Researcher: A tryptophan lies among the tyrosines of this site on a BACON domain-containing protein from Bacteroidota, and facing it is a 78-residue minibinder.

Target: MWKYFMIILTAMCCVCCKEKNTLPLKISTRQIEVAKAGGEYNVTITGDKWWLLPYVMIDRKYIDEVKVSYEGEGNKKLPVKIEGEWFTLLQKDNETLYIKIAGNDTGKDRTLLILLQSYNYFPDVLVIQKGK

Starting binder: SKLEKLIKKAEKFIEETESPSKKKIGRIFIEIIKNNPDISVGQLPLEMYKAMKEEGVPLDEEAGETVKAFTREYHLIQ

Modeller: All structures and outcomes here are computed, with binding inferred from predicted complexes rather than measured. Each mutant is compared with the template, the best design so far.

Researcher: What does K53M do in the binder's helix 3?

Modeller: The modelled interface deteriorates sharply. The lysine only grazes target D64, yet with methionine the binder cannot be placed reliably. Losing a positive charge near that aspartate may matter.

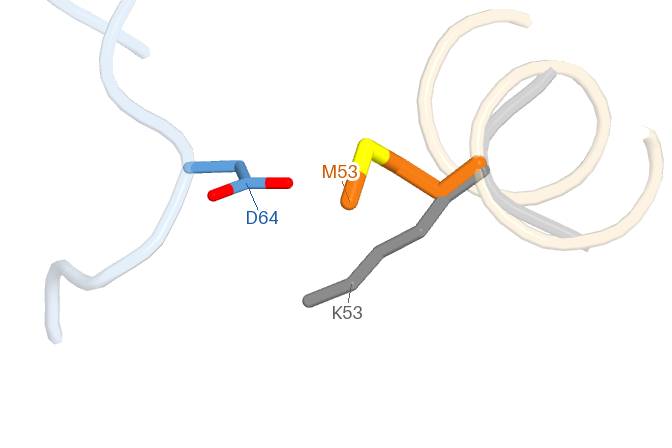
K53M overlaid on the earlier pose beside target D64, with the old side chain gray, the new one orange and target residues blue. Only one of the repeated predictions is pictured each time, with dashes for its possible hydrogen bonds; the text counts only contacts that most of the models share.

Researcher: And Y49H, in the same helix?

Modeller: It is predicted to strengthen binding greatly. Tyrosine rests against target Y55. Histidine keeps that contact and also hydrogen-bonds to target D64, so the smaller, polar ring seems to suit both neighbours. This becomes the template.

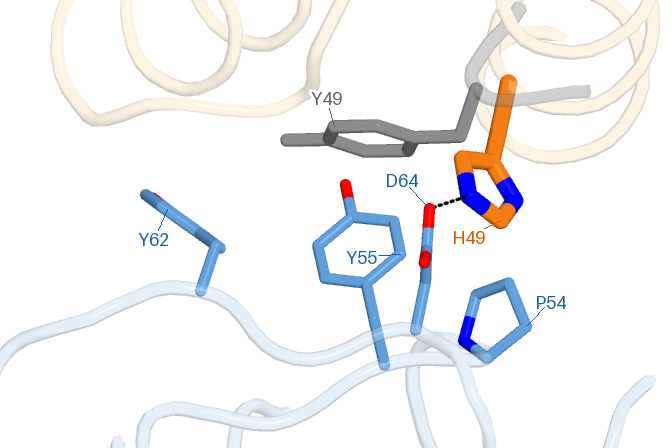
Y49H with target P54, Y55, Y62 and D64.

Researcher: What about K68F in helix 4?

Modeller: The modelled interface deteriorates badly. Lysine lies against target F122, and although another aromatic ring might seem a natural partner, it leaves the binder's position uncertain.

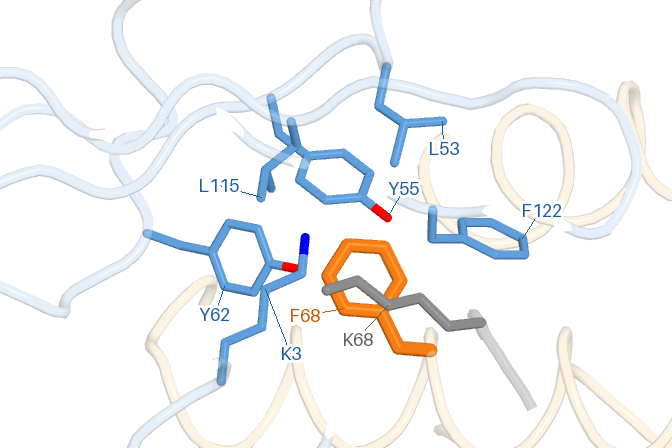
K68F with target L53, Y55, Y62 and F122.

Researcher: And a flexible side chain there, K68M?

Modeller: Binding is predicted to weaken greatly. Methionine still meets target F122, but the binder shifts. Lysine may supply something beyond packing, perhaps its charge.

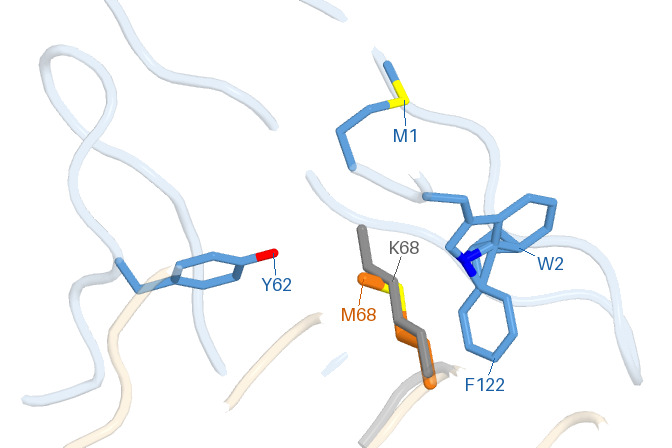
K68M with target M1, W2, Y62 and F122.

Researcher: How does P45Q+E65K fare, in helices 3 and 4?

Modeller: The modelled interface deteriorates severely. The proline only brushes target L53 and Q117, and the glutamate target Y62. The mutant has no dependable placement, and the effects of removing a rigid ring and reversing a charge cannot be separated.

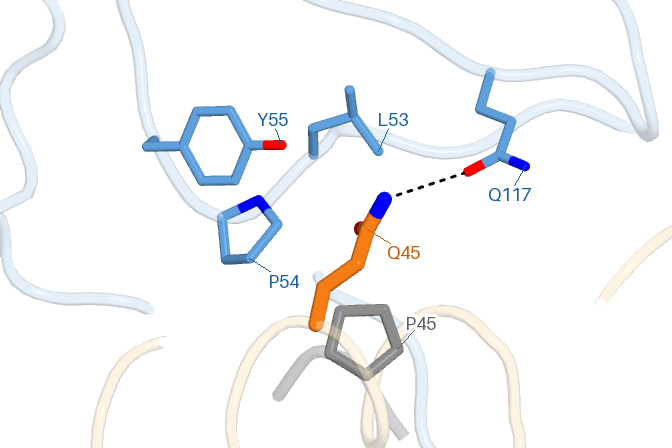
P45Q with target L53, P54, Y55 and Q117.

Researcher: What of L59A, in the loop between those helices?

Modeller: It is predicted to weaken binding greatly. Leucine nestles against target Y55 and Y62, whereas alanine gives no trustworthy arrangement. A methyl group is probably too small to cover those rings.

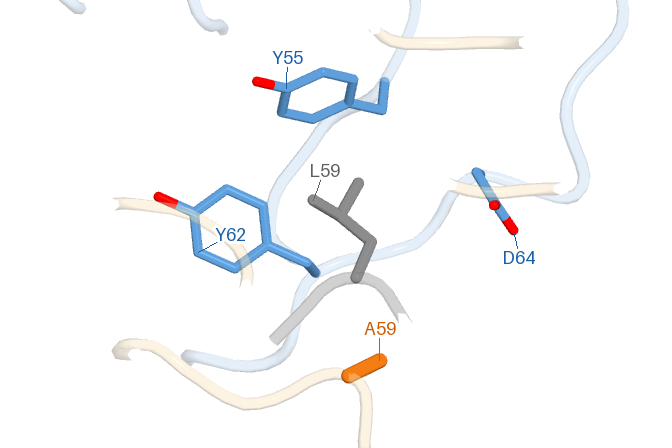
L59A with target Y55, Y62 and D64.

Researcher: And D60Q+T71V, in that loop and helix 4?

Modeller: The modelled interface deteriorates. Glutamine skims target Y62 as aspartate does, and valine meets target F122 as threonine does. Binder P45 even gains packing against target L53, so the contacts explain little, and neither substitution can be singled out.

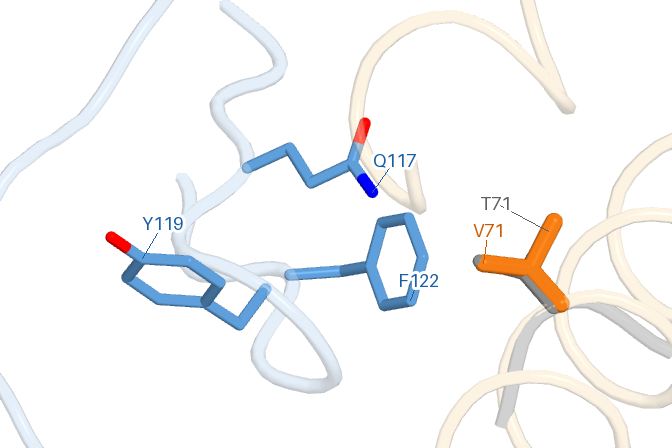
T71V with target Q117, Y119 and F122.

Researcher: What does G42D do, in the loop before helix 3?

Modeller: The modelled interface is essentially unchanged. Glycine is just within reach of target W51, L78 and Q117. Aspartate sits against W51 and L78 and forms a salt bridge with target K49, but the cost of shedding water may offset this. The template keeps glycine.

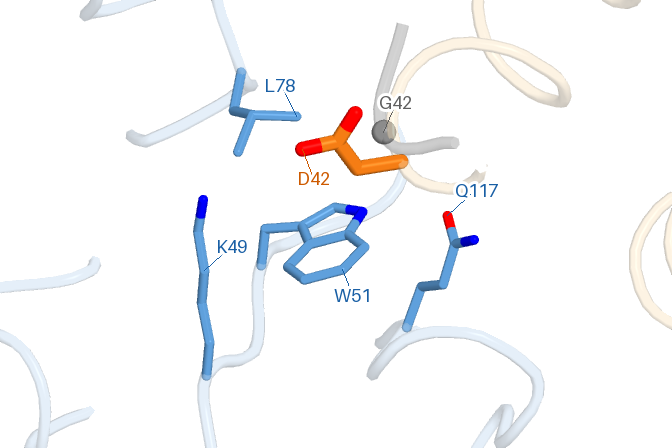
G42D with target K49, W51, L78 and Q117.

Researcher: What about K53R, which keeps the charge?

Modeller: Binding is predicted to weaken. Where lysine lightly touches target D64, arginine forms a salt bridge with target E65. Since methionine also loses, lysine's shape and charge may both count.

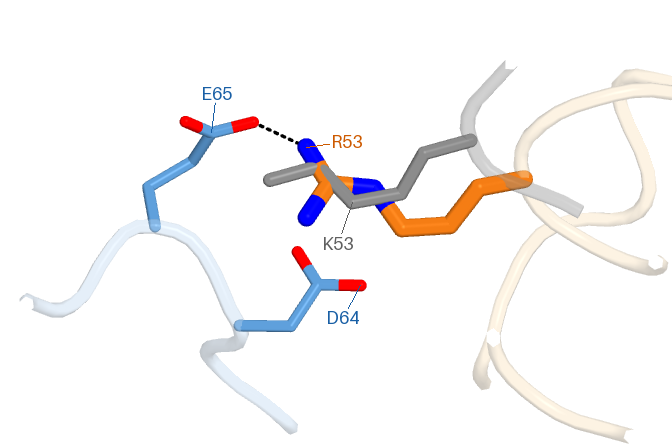
K53R with target D64 and E65.

Researcher: And L46F in helix 3?

Modeller: The modelled interface deteriorates. Leucine contacts target P54, L78 and P79, while phenylalanine keeps P54 and trades the others for Y70. Binder N36 gains a hydrogen bond to target N75, and binder R72 packs against target N120, but the ring may be too bulky here.

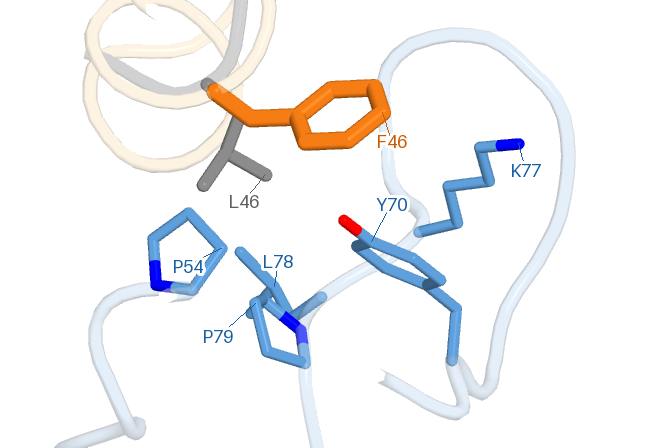
L46F with target P54, Y70, K77, L78 and P79.

Researcher: How about a branched side chain, K68I?

Modeller: It is predicted to weaken binding greatly. Isoleucine preserves the contact with target F122, but the binder moves. Every hydrophobic replacement tried here loses, suggesting that lysine's charged tip matters.

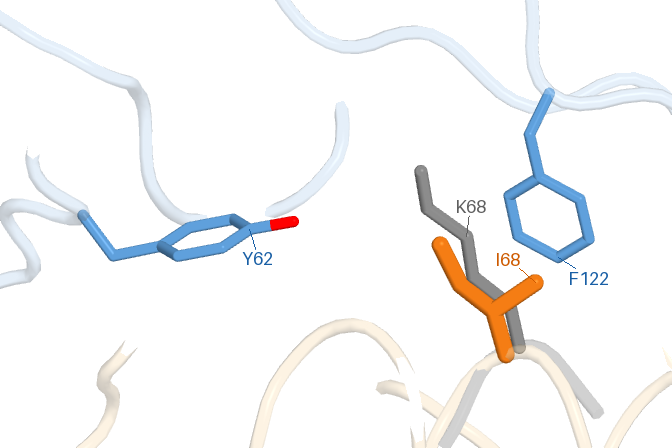
K68I with target Y62 and F122.

Researcher: What happens with V41Y+L59T, both in loops?

Modeller: The modelled interface deteriorates drastically, and the docking becomes uncertain. In the template, valine leans on target Y119 and its backbone hydrogen-bonds to target Q117, while leucine covers target Y55 and Y62. Shrinking the leucine could suffice, as L59A suggests, so the tyrosine's effect is unknown.

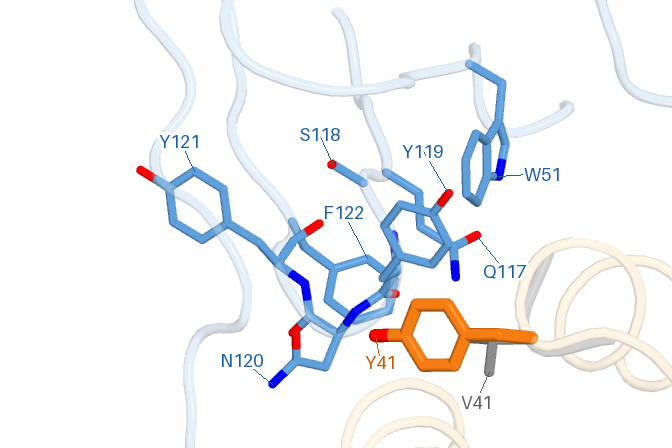
V41Y overlaid on the earlier pose, with target W51, Q117, Y119 and F122.

Researcher: And E61Q in helix 4?

Modeller: The modelled interface improves. Glutamate only grazes target Y62, and glutamine grazes both Y62 and M57. Such faint contacts explain little, though a neutral amide may suit this acidic stretch of the target better. The template takes it up.

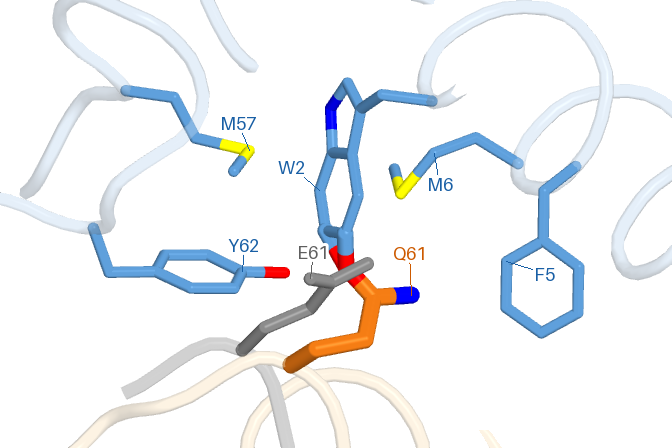
E61Q with target M57 and Y62.

Researcher: What does L46V do?

Modeller: It is predicted to strengthen binding and is carried forward. Valine retains target P54 and P79, exchanging L78 for Y70. Phenylalanine reaches Y70 too, so compactness is the likelier advantage. Binder D38 gains a backbone hydrogen bond to target N75 and binder P45 settles against target L53, while binder Q43 lets go of target K76 and K77.

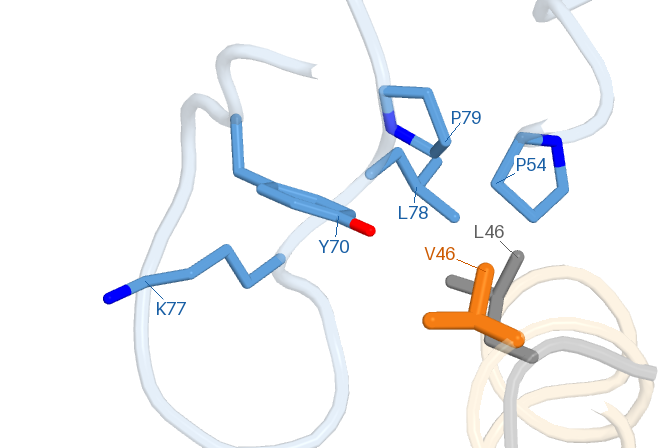
L46V with target P54, Y70, K77, L78 and P79.

Researcher: And its neighbour, with P45T?

Modeller: The modelled interface deteriorates. Proline's packing against target L53 gives way to a hydrogen bond from threonine to target Q117. Despite gains elsewhere, binder V41 loses its backbone bond to Q117, and binder V46 leaves target P54. Proline may help hold this segment in place.

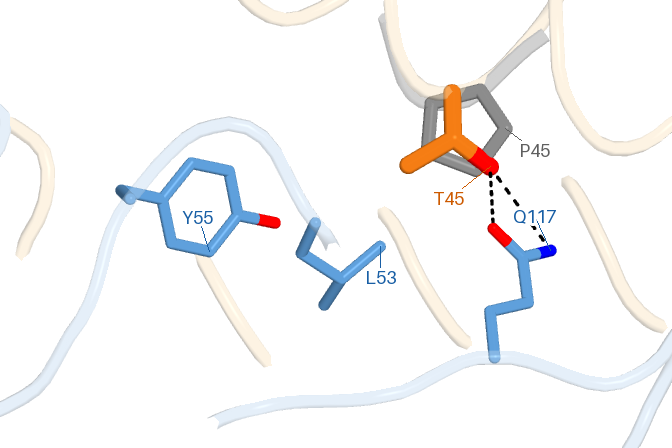
P45T with target L53, Y55 and Q117, the old binder overlaid on the new pose.

Researcher: What about Q43G+G64V, in helices 3 and 4?

Modeller: Binding is predicted to strengthen, and both join the template. Position 43 goes from resting on target N75 to merely brushing N75, K77 and L78. Position 64 goes from skimming target Y62 to packing against Y55 and Y62. Binder I39, H49 and L59 gain packing, while binder D38 and S40 lose hydrogen bonds involving backbone atoms at target N75, and binder P45 leaves target L53. Covering the tyrosines plausibly helps, but neither substitution is tested alone.

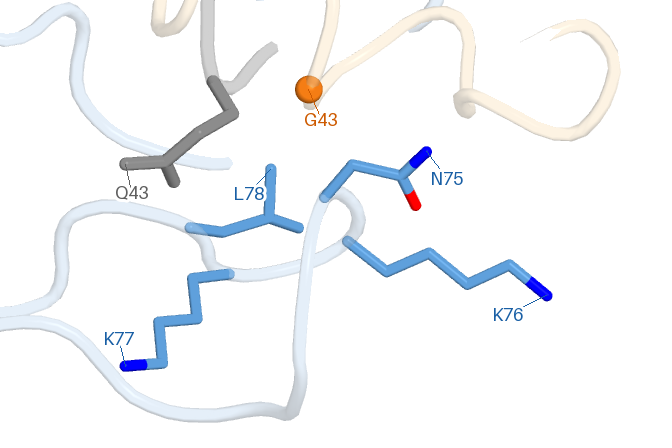
Q43G with target N75, K76, K77 and L78.

Researcher: And N36S, in the loop before helix 3?

Modeller: The modelled interface stays about level. Serine hydrogen-bonds to target N75 just as asparagine does, so either small polar group seems adequate. The template keeps asparagine.

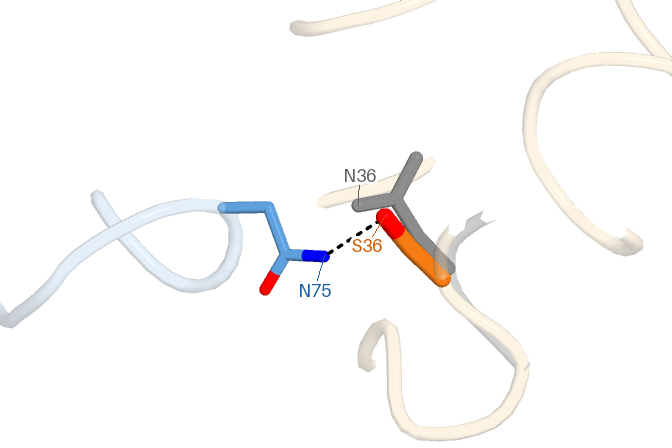
N36S with target N75.

Researcher: Which design is best overall?

Modeller: The one carrying Q43G+L46V+Y49H+E61Q+G64V. Its modelled interface improves greatly on the start and is confidently predicted.

Final binder: SKLEKLIKKAEKFIEETESPSKKKIGRIFIEIIKNNPDISVGGLPVEMHKAMKEEGVPLDQEAVETVKAFTREYHLIQ

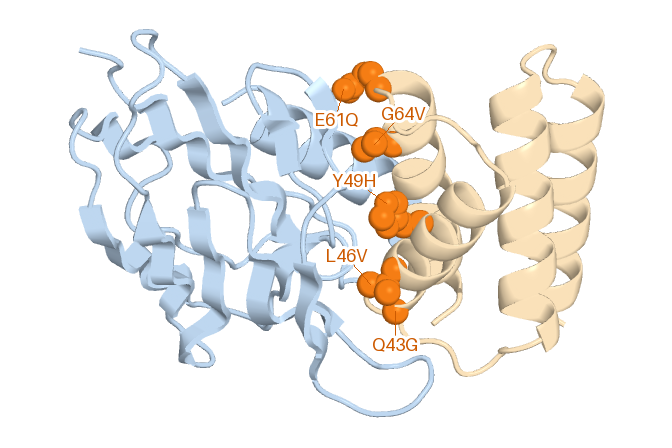
The whole final complex, with the target pale blue, the binder pale orange and side chains that differ from the start as orange spheres.

Researcher: So what does this target want from a binder?

Modeller: The predictions favor compact hydrophobic packing with well-placed polar groups. In helix 3, that means valine at 46 against target P54 and P79, histidine at 49 bridging target Y55 and D64, and lysine at 53 beside D64. Target Y55 and Y62 are covered by binder L59 and V64, the latter supported only together with G43, and neutral binder Q61 ends up hydrogen-bonding to Y62.

Binder K68, T71, R72 and H75 line the target's Y119, N120 and F122 loop. Binder N36, D38 and I39 meet target N75, and the backbone of binder V41 holds target Q117.

The predictions argue against hydrophobic replacements for K68, replacing K53 or P45, shrinking L59 and enlarging position 46. A new salt bridge or hydrogen bond is not enough in itself to strengthen predicted binding.